User: The target is the damage-inducible protein DinB from Paenibacillus: MDIAFELIESMLVKFRSEKKWTLQALEQLSEEDITSSPTTDSIANLVAHISGAVHSRIETILLDIPDTRDREREFEKGLEMSKEQAIKMTRDAFDIIIQYLERLQSNPELLMTQPFLNLPTLTYSQVNNETTALNLMIAMVREVHYHTGQIIYAAKMRKGQLVWQYD

The starting design is a 69-residue minibinder: SDILEKLDELEELLKKFDGFDPDIADKMFDLMDQIYDFFEFEVDPSDEEVAEELEEYFDRMGRIIKRLQ

Co-folded model of the target and the binder:
């Protein structure tokens, strides 16, 4: 069995699951819930940060899409974001990750051989252990898992228990 | 704190995972499923002790992850 192919498949399962649950959590929130900040970051900040991280690591570095990330805005107190925007940004970020991994399923060796095609204007790529597509994707697994956990926890703080659709 | 132990364990596995090690990858993804099940089904934000511990952990990890990017 190709270890690289199995790793890609495992990441896809994880990201598809996180996409499903995170979007369901966001759908249950009010407009005020998106921007409120009873803790350190609002849900708007977390969504913007996931979106920015995906843009830098996948779109810019791996796919040569021009860097349009405004990282300072991701941490802005009182960041305005509608519920519709939060849902769209979240769906788009997950779709970018999933579609990239789906391309790799036919060429798993690209996890190690995919060239870095562009660098973002931020010094983000200077995190020294992100030298291959594998390293970037492991960083994405870590960050998306952590931040989607924060979103779901924050959603429960605002709404209590959430209602889940399993099928 | 069972959830904080799982989060700490995940972080240790991430530090070790610097290549293709299928045993570490399997442990990481299994642990992530357990953590996600906790947030999805088990966490109760009205439990003040749990909420305070998780907020402190998230604040620490958020500073490390978000601010370094």
């Amino acid at each position: 069995m190709d270890i690289a192919f199995e790793l890609i498949e495992s990441m896809l399962v994880k990201f598809r699951s996180e996409k499903k649950w995170t979007l369901q959590a966001l759908e249950q929130l009010s407009e005020e819930d998106i921007t409120s900040s009873p803790t350190t970051d609002s849900i708007a900040n977390l969504v913007a940060h996931i979106s920015g991280a995906v843009h830098s690591r996948i779109e810019t570095i791996l796919l040569d899409i021009p860097d349009t990330r405004d990282r300072e805005r991701e941490f802005e107190k009182g960041l305005e974001m509608s519920k519709e925007q939060a849902i769209k940004m979240t769906r788009d970020a997950f779709d970018i990750i999933i579609q990239y991994l789906e391309r790799l399923q036919s060429n798993p060796e690209l996890l190690m051989t995919q060239p870095f095609l562009n660098l973002p204007t931020l010094t983000y790529s200077q995190v020294n252990n992100e030298t291959t597509a594998l390293n970037l994707m492991i960083a994405m697994v870590r960050e998306v898992h952590y931040h989607t956990g924060q979103i779901i926890y924050a959603a429960k703080m605002r709404k209590g228990q959430l209602v889940w659709q399993y099928d | 704190s069972d959830i904080l132990e799982k989060l700490d364990e995940l972080e240790e596995l991430l530090k070790k995972f610097d290549g293709f090690d299928p045993d570490i990858a399997d442990k990481m993804f299994d642990l992530m499923d357990q953590i996600y099940d906790f947030f999805e089904f088990e966490v109760d934000p009205s439990d003040e002790e749990v909420a305070e511990e998780l907020e402190e952990y998230f604040d620490r990890m958020g500073r490390i992850i978000k601010r370094l990017q």

What is the site like?

Reply: It is mostly helical. The target offers nonpolar residues such as Leu7, Leu134, Ile138 and Ile152, the rings of Trp21, His145, Tyr146 and Tyr153, and charges at Lys14, Glu18, Arg142 and Lys156. All structures and binding outcomes here are computed, not measured.

Each mutant is compared with the incumbent, the best design so far. At first that is the three-helix starting design, which has no reliable placement on the target.

User: What happens with tryptophan in place of the binder's Phe38 and methionine in place of Leu68?

Reply: The mutant ranks worse. The swaps enlarge a ring in helix 2 and put a more flexible chain in helix 3, but neither design docks convincingly, so contacts cannot explain the result.

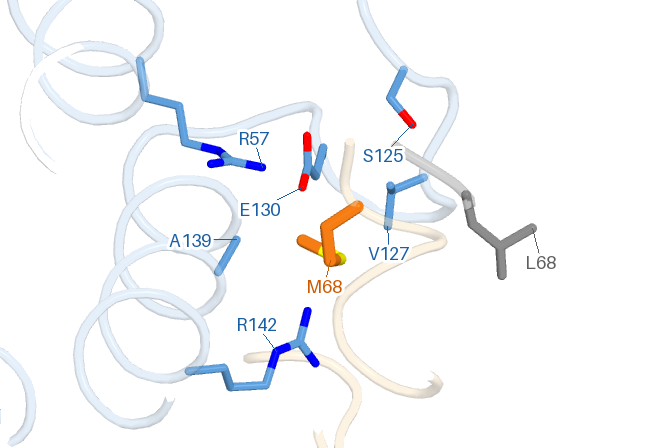
Methionine in place of Leu68, with the old side chain gray, the new one orange, and target residues including Val127, Ala139 and Arg142 blue. Here and below, any dashes link polar atoms that lie close in one sampled model; a bond that most other predictions lack is treated as absent in the text.

User: And alanine in place of Phe58?

Reply: Predicted binding is weaker. Cutting this helix 3 side chain to a methyl group may remove useful packing, though there is no dependable pose to show where.

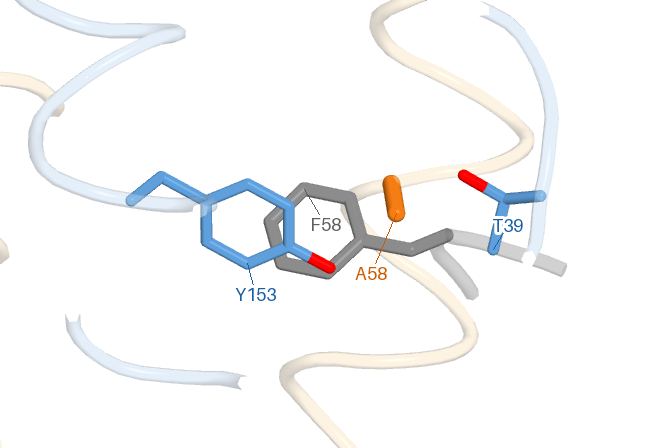
Alanine in place of Phe58, with target Thr39 and Tyr153.

User: What about leucine in place of Glu42 with serine in place of Val43?

Reply: The pair is predicted to be harmful. Helix 2 loses a charge and the following loop becomes more polar. Docking stays uncertain, and the two effects cannot be separated.

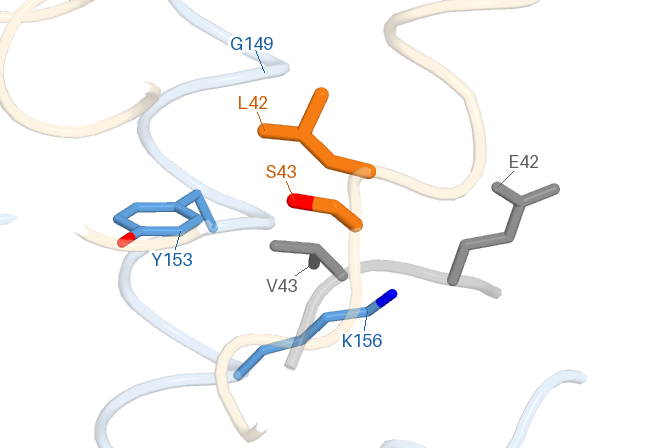
Leucine in place of Glu42 and serine in place of Val43, with target Gly149, Tyr153 and Lys156.

User: Proline in place of Asp33?

Reply: It ranks worse. Proline lacks the backbone amide hydrogen that a helix uses for hydrogen bonding, so it may disturb helix 2. That inference rests on chemistry alone.

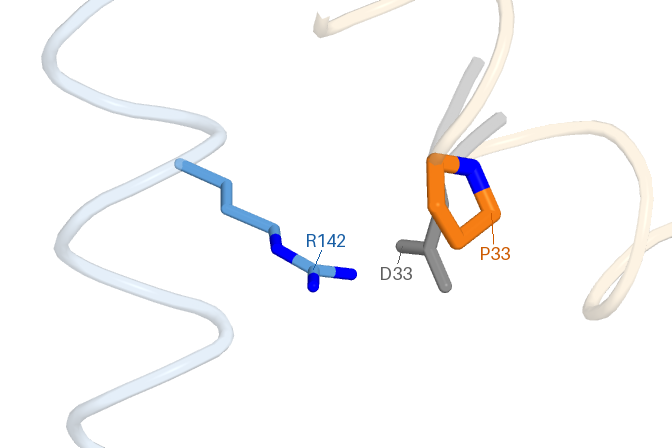
Proline in place of Asp33, with target Arg142.

User: How does glutamine in place of Phe38 fare?

Reply: It weakens predicted binding. A polar amide may pack less well than the ring within the binder, but no trustworthy interface is available to check.

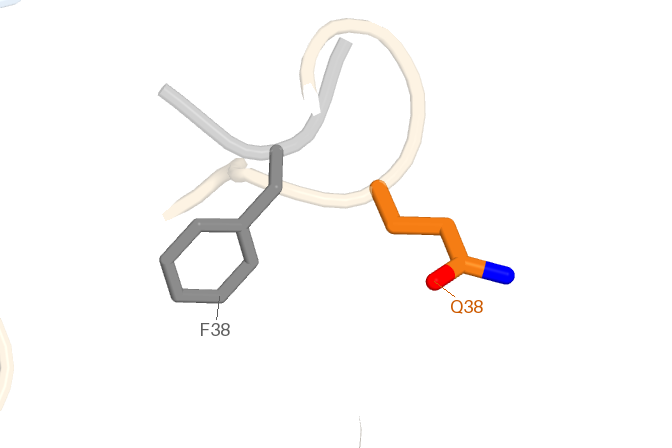
Glutamine in place of Phe38, with no target residue near enough to draw.

User: Tyrosine in place of Phe58?

Reply: This mutant ranks worse. The ring gains only a hydroxyl, which could be costly to bury. The pose remains unresolved, but phenylalanine now outranks both a smaller and a more polar replacement.

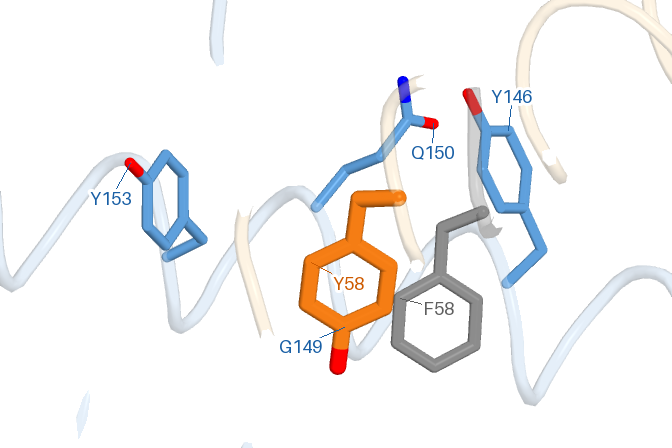
Tyrosine in place of Phe58, with target Tyr146, Gly149, Gln150 and Tyr153.

User: What of valine in place of both Phe17 and Arg67?

Reply: Together they are predicted to be harmful. A binder loop loses a ring, and helix 3 trades a charge for a residue less suited to helices. With no settled pose, the cause is unclear.

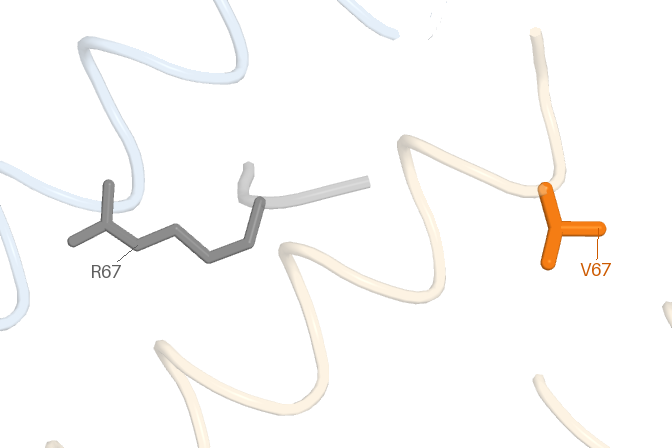
Valine in place of Arg67, with no target residue within drawing range.

User: Serine in place of Ala25, plus tryptophan in place of Arg67?

Reply: Predicted binding is weaker. Helix 2 gains a hydroxyl and helix 3 a bulky ring, but the placement is too uncertain to tie either to a contact.

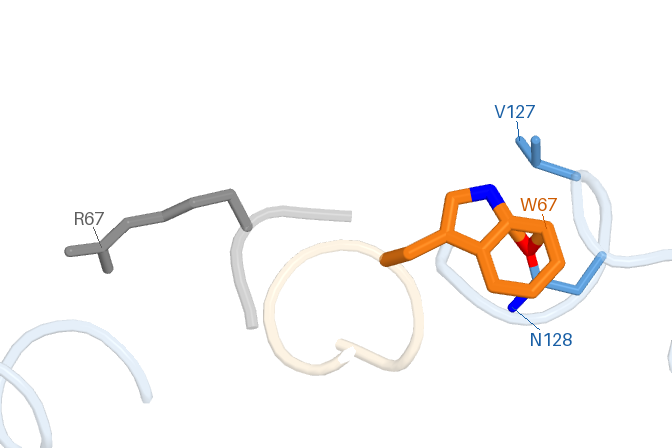
Tryptophan in place of Arg67, with target Val127 and Asn128.

User: Methionine in place of Gln69?

Reply: It ranks worse, so the starting design is still the incumbent. The binder's terminal side chain becomes nonpolar, and no reliable contacts account for the decline.

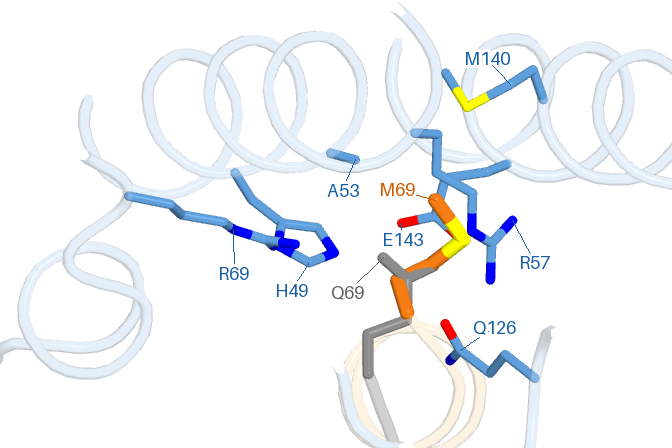
Methionine in place of Gln69, with target residues including His49, Met140 and Glu143.

User: What about isoleucine in place of both Pro22 and Phe39?

Reply: Predicted binding is far stronger, and this mutant becomes the incumbent. The binder now has a well-defined pose. Early in helix 2, Ile22 rests against the target's Glu6 and Leu7. Near the other end, Ile39 meets the target's Ile152, while its backbone hydrogen-bonds to Lys156.

Removing proline may change how the helix begins, and isoleucine may fit beside Ile152 better than a ring does. The swaps arrive together, so neither can take the credit alone.

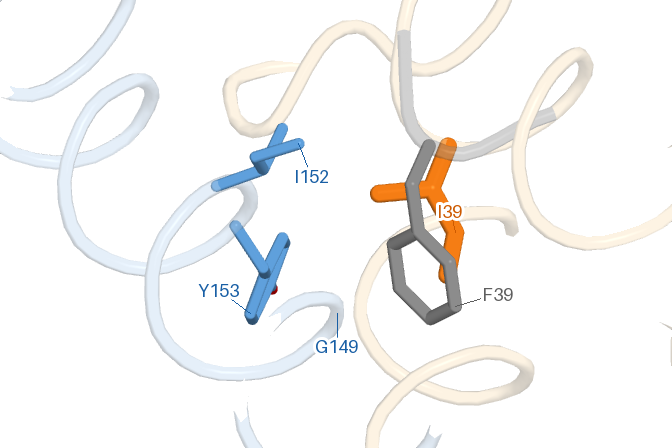
Isoleucine in place of Phe39, with target Gly149, Ile152 and Tyr153.

User: Tryptophan in place of Pro45?

Reply: The mutant ranks far worse. In the incumbent, this loop proline lies against the target's Tyr153, Lys156 and Met157. With tryptophan, the binder no longer docks reliably. Proline may hold the loop in shape, or the large ring may not fit.

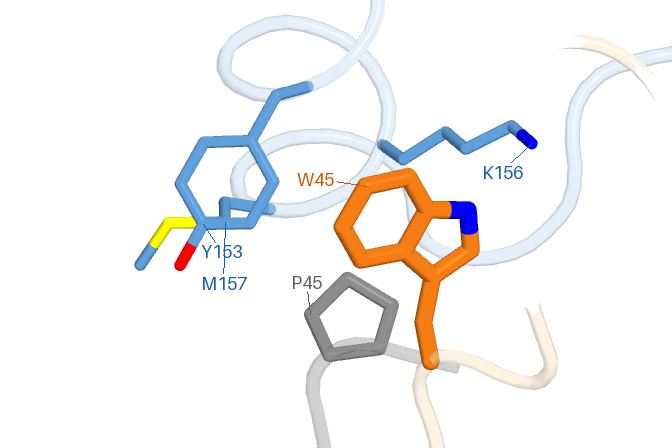
Tryptophan in place of Pro45, with target Tyr153, Lys156 and Met157.

User: And aspartate in place of Met32 with alanine in place of Ile65?

Reply: The combination is predicted to be harmful. Met32 in helix 2 touches the target's Lys14, Val141, Arg142 and His145, whereas aspartate keeps only Arg142, forming a salt bridge. In helix 3, Ile65 reaches the target's Arg142 and Tyr146, and alanine only Tyr146.

The binder also shifts, gaining contacts such as its Phe20 with target Thr132 and losing others, such as its Tyr36 with target Trp21. The salt bridge apparently cannot offset the other changes, though neither swap can be singled out.

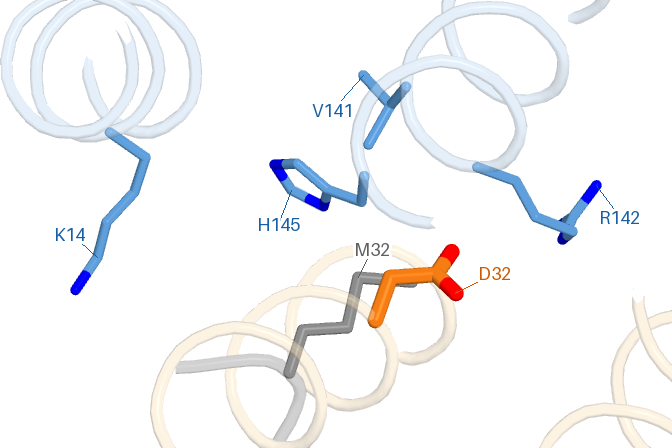
Aspartate in place of Met32, with target Lys14, Val141, Arg142 and His145.

User: Tyrosine in place of Pro45?

Reply: Predicted binding is far weaker. Proline's packing against the target's Tyr153, Lys156 and Met157 again gives way to an uncertain pose. Both aromatic swaps suggest that this loop needs a compact, rigid residue.

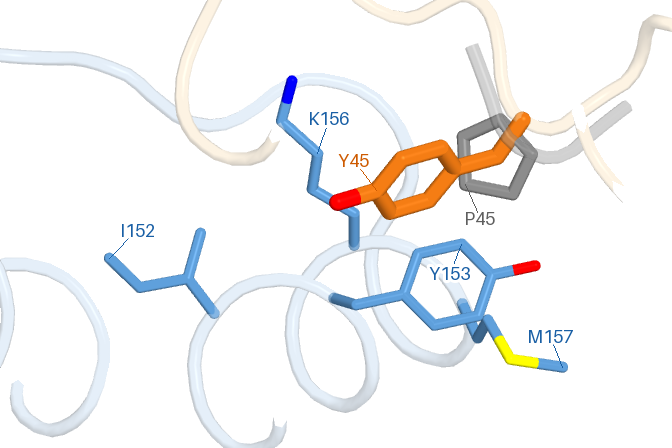
Tyrosine in place of Pro45, overlaid on the earlier pose with target Ile152, Tyr153, Lys156 and Met157.

User: How about serine in place of Met32?

Reply: It ranks better and is carried forward. Methionine's broad packing is replaced by a hydrogen bond to the target's His145. Elsewhere, the binder's Phe17 trades target Ile138 for Leu134 and Asn135, and its Gly19 backbone bonds to target Thr132, while its Ile22 and Phe29 lose some packing.

A small, neutral hydroxyl may suit this partly polar patch and let neighboring parts settle. Aspartate is also polar, but it brings a charge and appears only alongside another swap.

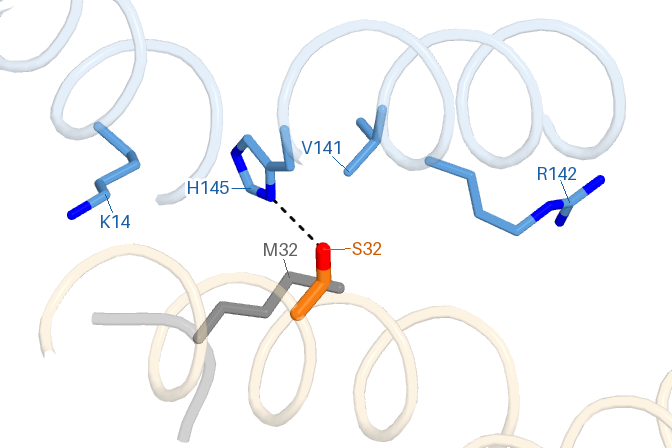
Serine in place of Met32, with target Lys14, Val141, Arg142 and His145.

User: Glutamate in place of Phe29?

Reply: That swap is predicted to be very harmful. The helix 2 ring sits among the target's Leu7, Ser10, Met11, Lys14 and Val141. Glutamate still reaches the nonpolar residues and hydrogen-bonds to Ser10, but burying a charge there is probably costly. The binder's Ser32 also loses its bond to target His145, and its Asp33 ends up near the like-charged target Glu18.

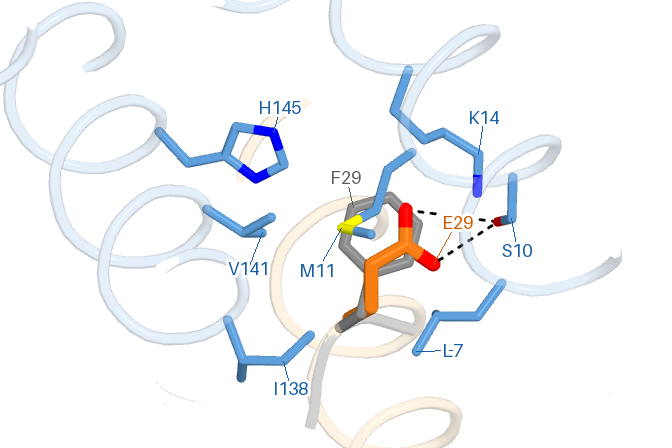
Glutamate in place of Phe29, with target residues including Leu7, Ser10, Met11 and Val141.

User: What does alanine in place of Glu40 do?

Reply: Predicted binding is stronger, making this the incumbent. Glutamate, late in helix 2, hydrogen-bonds to the target's Trp21 and lies against Trp21, Ile152 and Trp164. Alanine gives up Trp21, keeps Ile152 and a backbone bond to target Lys156, and adds a backbone bond to Trp164.

The binder's Phe29 and Ser32 now pack against target His145, while its Tyr36 leaves His145 and Thr148 and bonds to the backbone of target Glu18. A small, helix-friendly residue plausibly seats the backbone better and spares this nonpolar patch a charge.

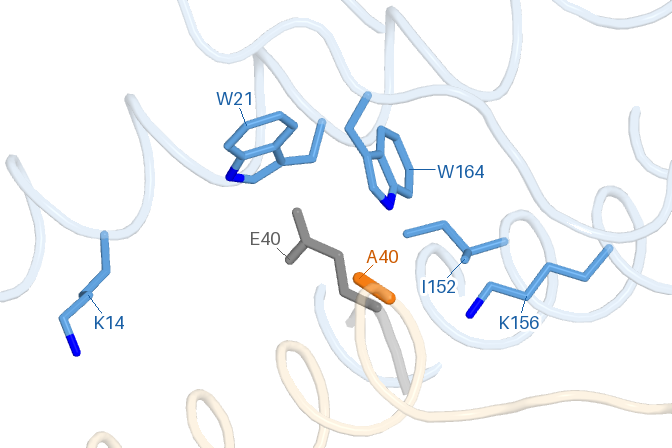
Alanine in place of Glu40, with target residues including Trp21, Ile152, Lys156 and Trp164.

User: Phenylalanine in place of Val43?

Reply: It ranks about the same, and the incumbent stays. The loop valine touches the target's Tyr153 and bonds through its backbone to Lys156. Phenylalanine keeps both and adds packing against Lys156 and Met157. Gains may be cancelled by losses elsewhere, as the binder's Leu14 leaves target Arg142 and its Phe17 leaves Leu134 and Asn135.

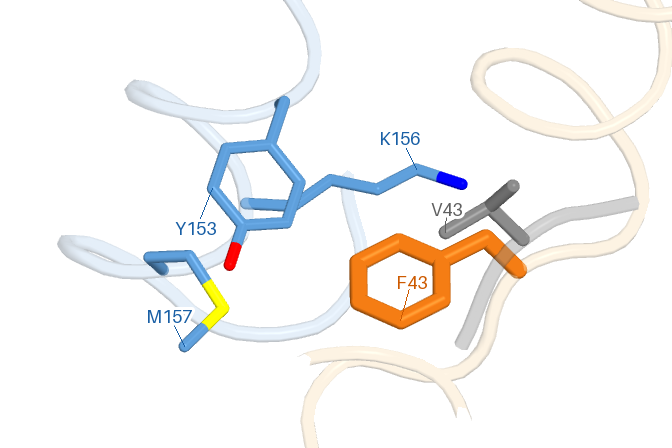
Phenylalanine in place of Val43, with target Tyr153, Lys156 and Met157.

User: Proline in place of Phe58?

Reply: The mutant ranks far worse. Phe58 lies across the target's Tyr146, Gly149, Gln150 and Tyr153, with a backbone hydrogen bond to Tyr146. Proline retains only Tyr153, and the binder moves on the target. Lost ring packing and a distorted helix 3 are likely causes. With the alanine and tyrosine mutants of the starting design, this suggests a preference for a fully nonpolar ring.

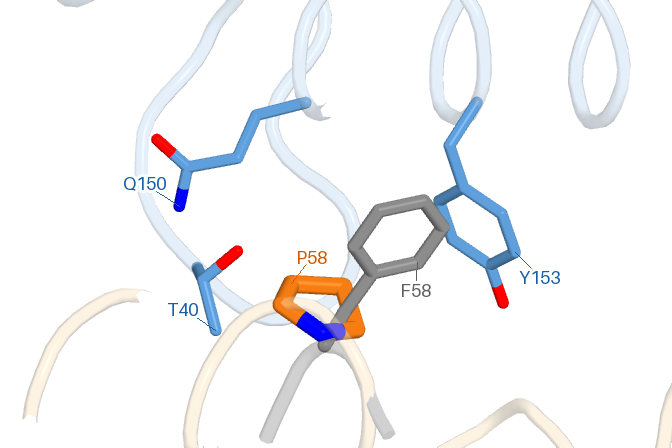
Proline in place of Phe58, with the old binder overlaid on the new pose and target Thr40, Gln150 and Tyr153.

User: And isoleucine in place of Met28 with phenylalanine in place of Val43?

Reply: The pair is predicted to be helpful, and both swaps are kept. Ile28 in helix 2 touches the target's Ile138, just as methionine does. Phe43 again extends valine's packing to target Lys156 and Met157. The binder's Ile39 gains target Tyr153, its Pro45 leaves Tyr153 for Gly160 and Gln161, and its Ile22 loses target Met112.

Phe43 alone makes little difference to the same incumbent, so Ile28 appears to matter, by itself or in combination. Its unchanged contact partner does not reveal why.

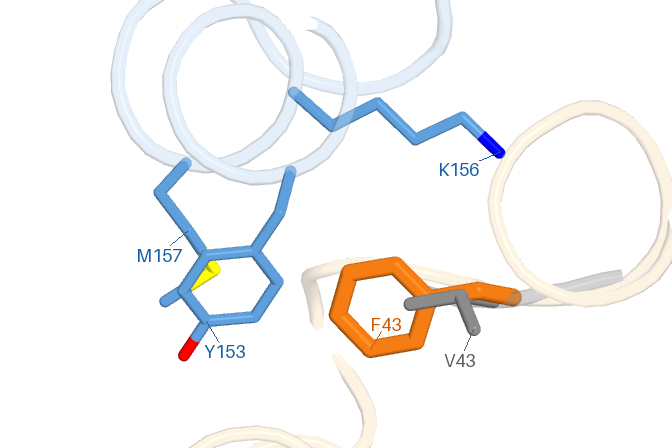
Phenylalanine in place of Val43 in the double mutant, with target Tyr153, Lys156 and Met157.

User: Which design ranks best overall?

Reply: That last mutant, which ranks far better than the start and has a confidently modelled interface. It carries isoleucine in place of Pro22, Met28 and Phe39, serine in place of Met32, alanine in place of Glu40 and phenylalanine in place of Val43.

Its sequence is: SDILEKLDELEELLKKFDGFDIDIADKIFDLSDQIYDFIAFEFDPSDEEVAEELEEYFDRMGRIIKRLQ

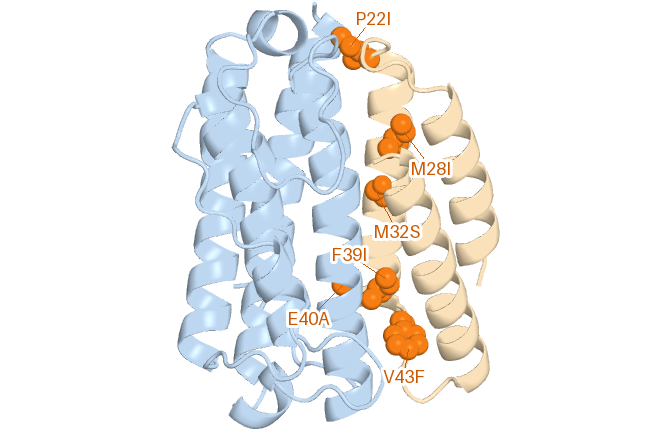
The whole final complex, with the target pale blue, the binder pale orange and side chains that differ from the start as orange spheres.

User: What does this target want from a binder?

Reply: The predictions favor a largely nonpolar face on helix 2. Phe29 supplies a ring for the target's Leu7, Met11 and Val141, and Tyr36 combines packing with hydrogen bonds to target Glu18 and Thr22. Isoleucines at 22, 28 and 39, each introduced in a double swap, cover the target's Ile3, Ile138 and Ile152, respectively. Small, neutral residues are favored at two positions: serine at 32 beside target His145, and alanine at 40, whose backbone bonds to target Lys156 and Trp164.

Around that helix, the modelled interface uses the binder's Phe17 against target Leu134 and Ile138, a compact Pro45 by target Lys156, and Phe58 across target Tyr146 and Tyr153. Position 43 accepts valine or phenylalanine.

The predictions disfavor a negative charge at 29, large aromatics at 45, proline within the helices at 33 or 58, and shrinking the Phe58 side chain or adding a hydroxyl to it.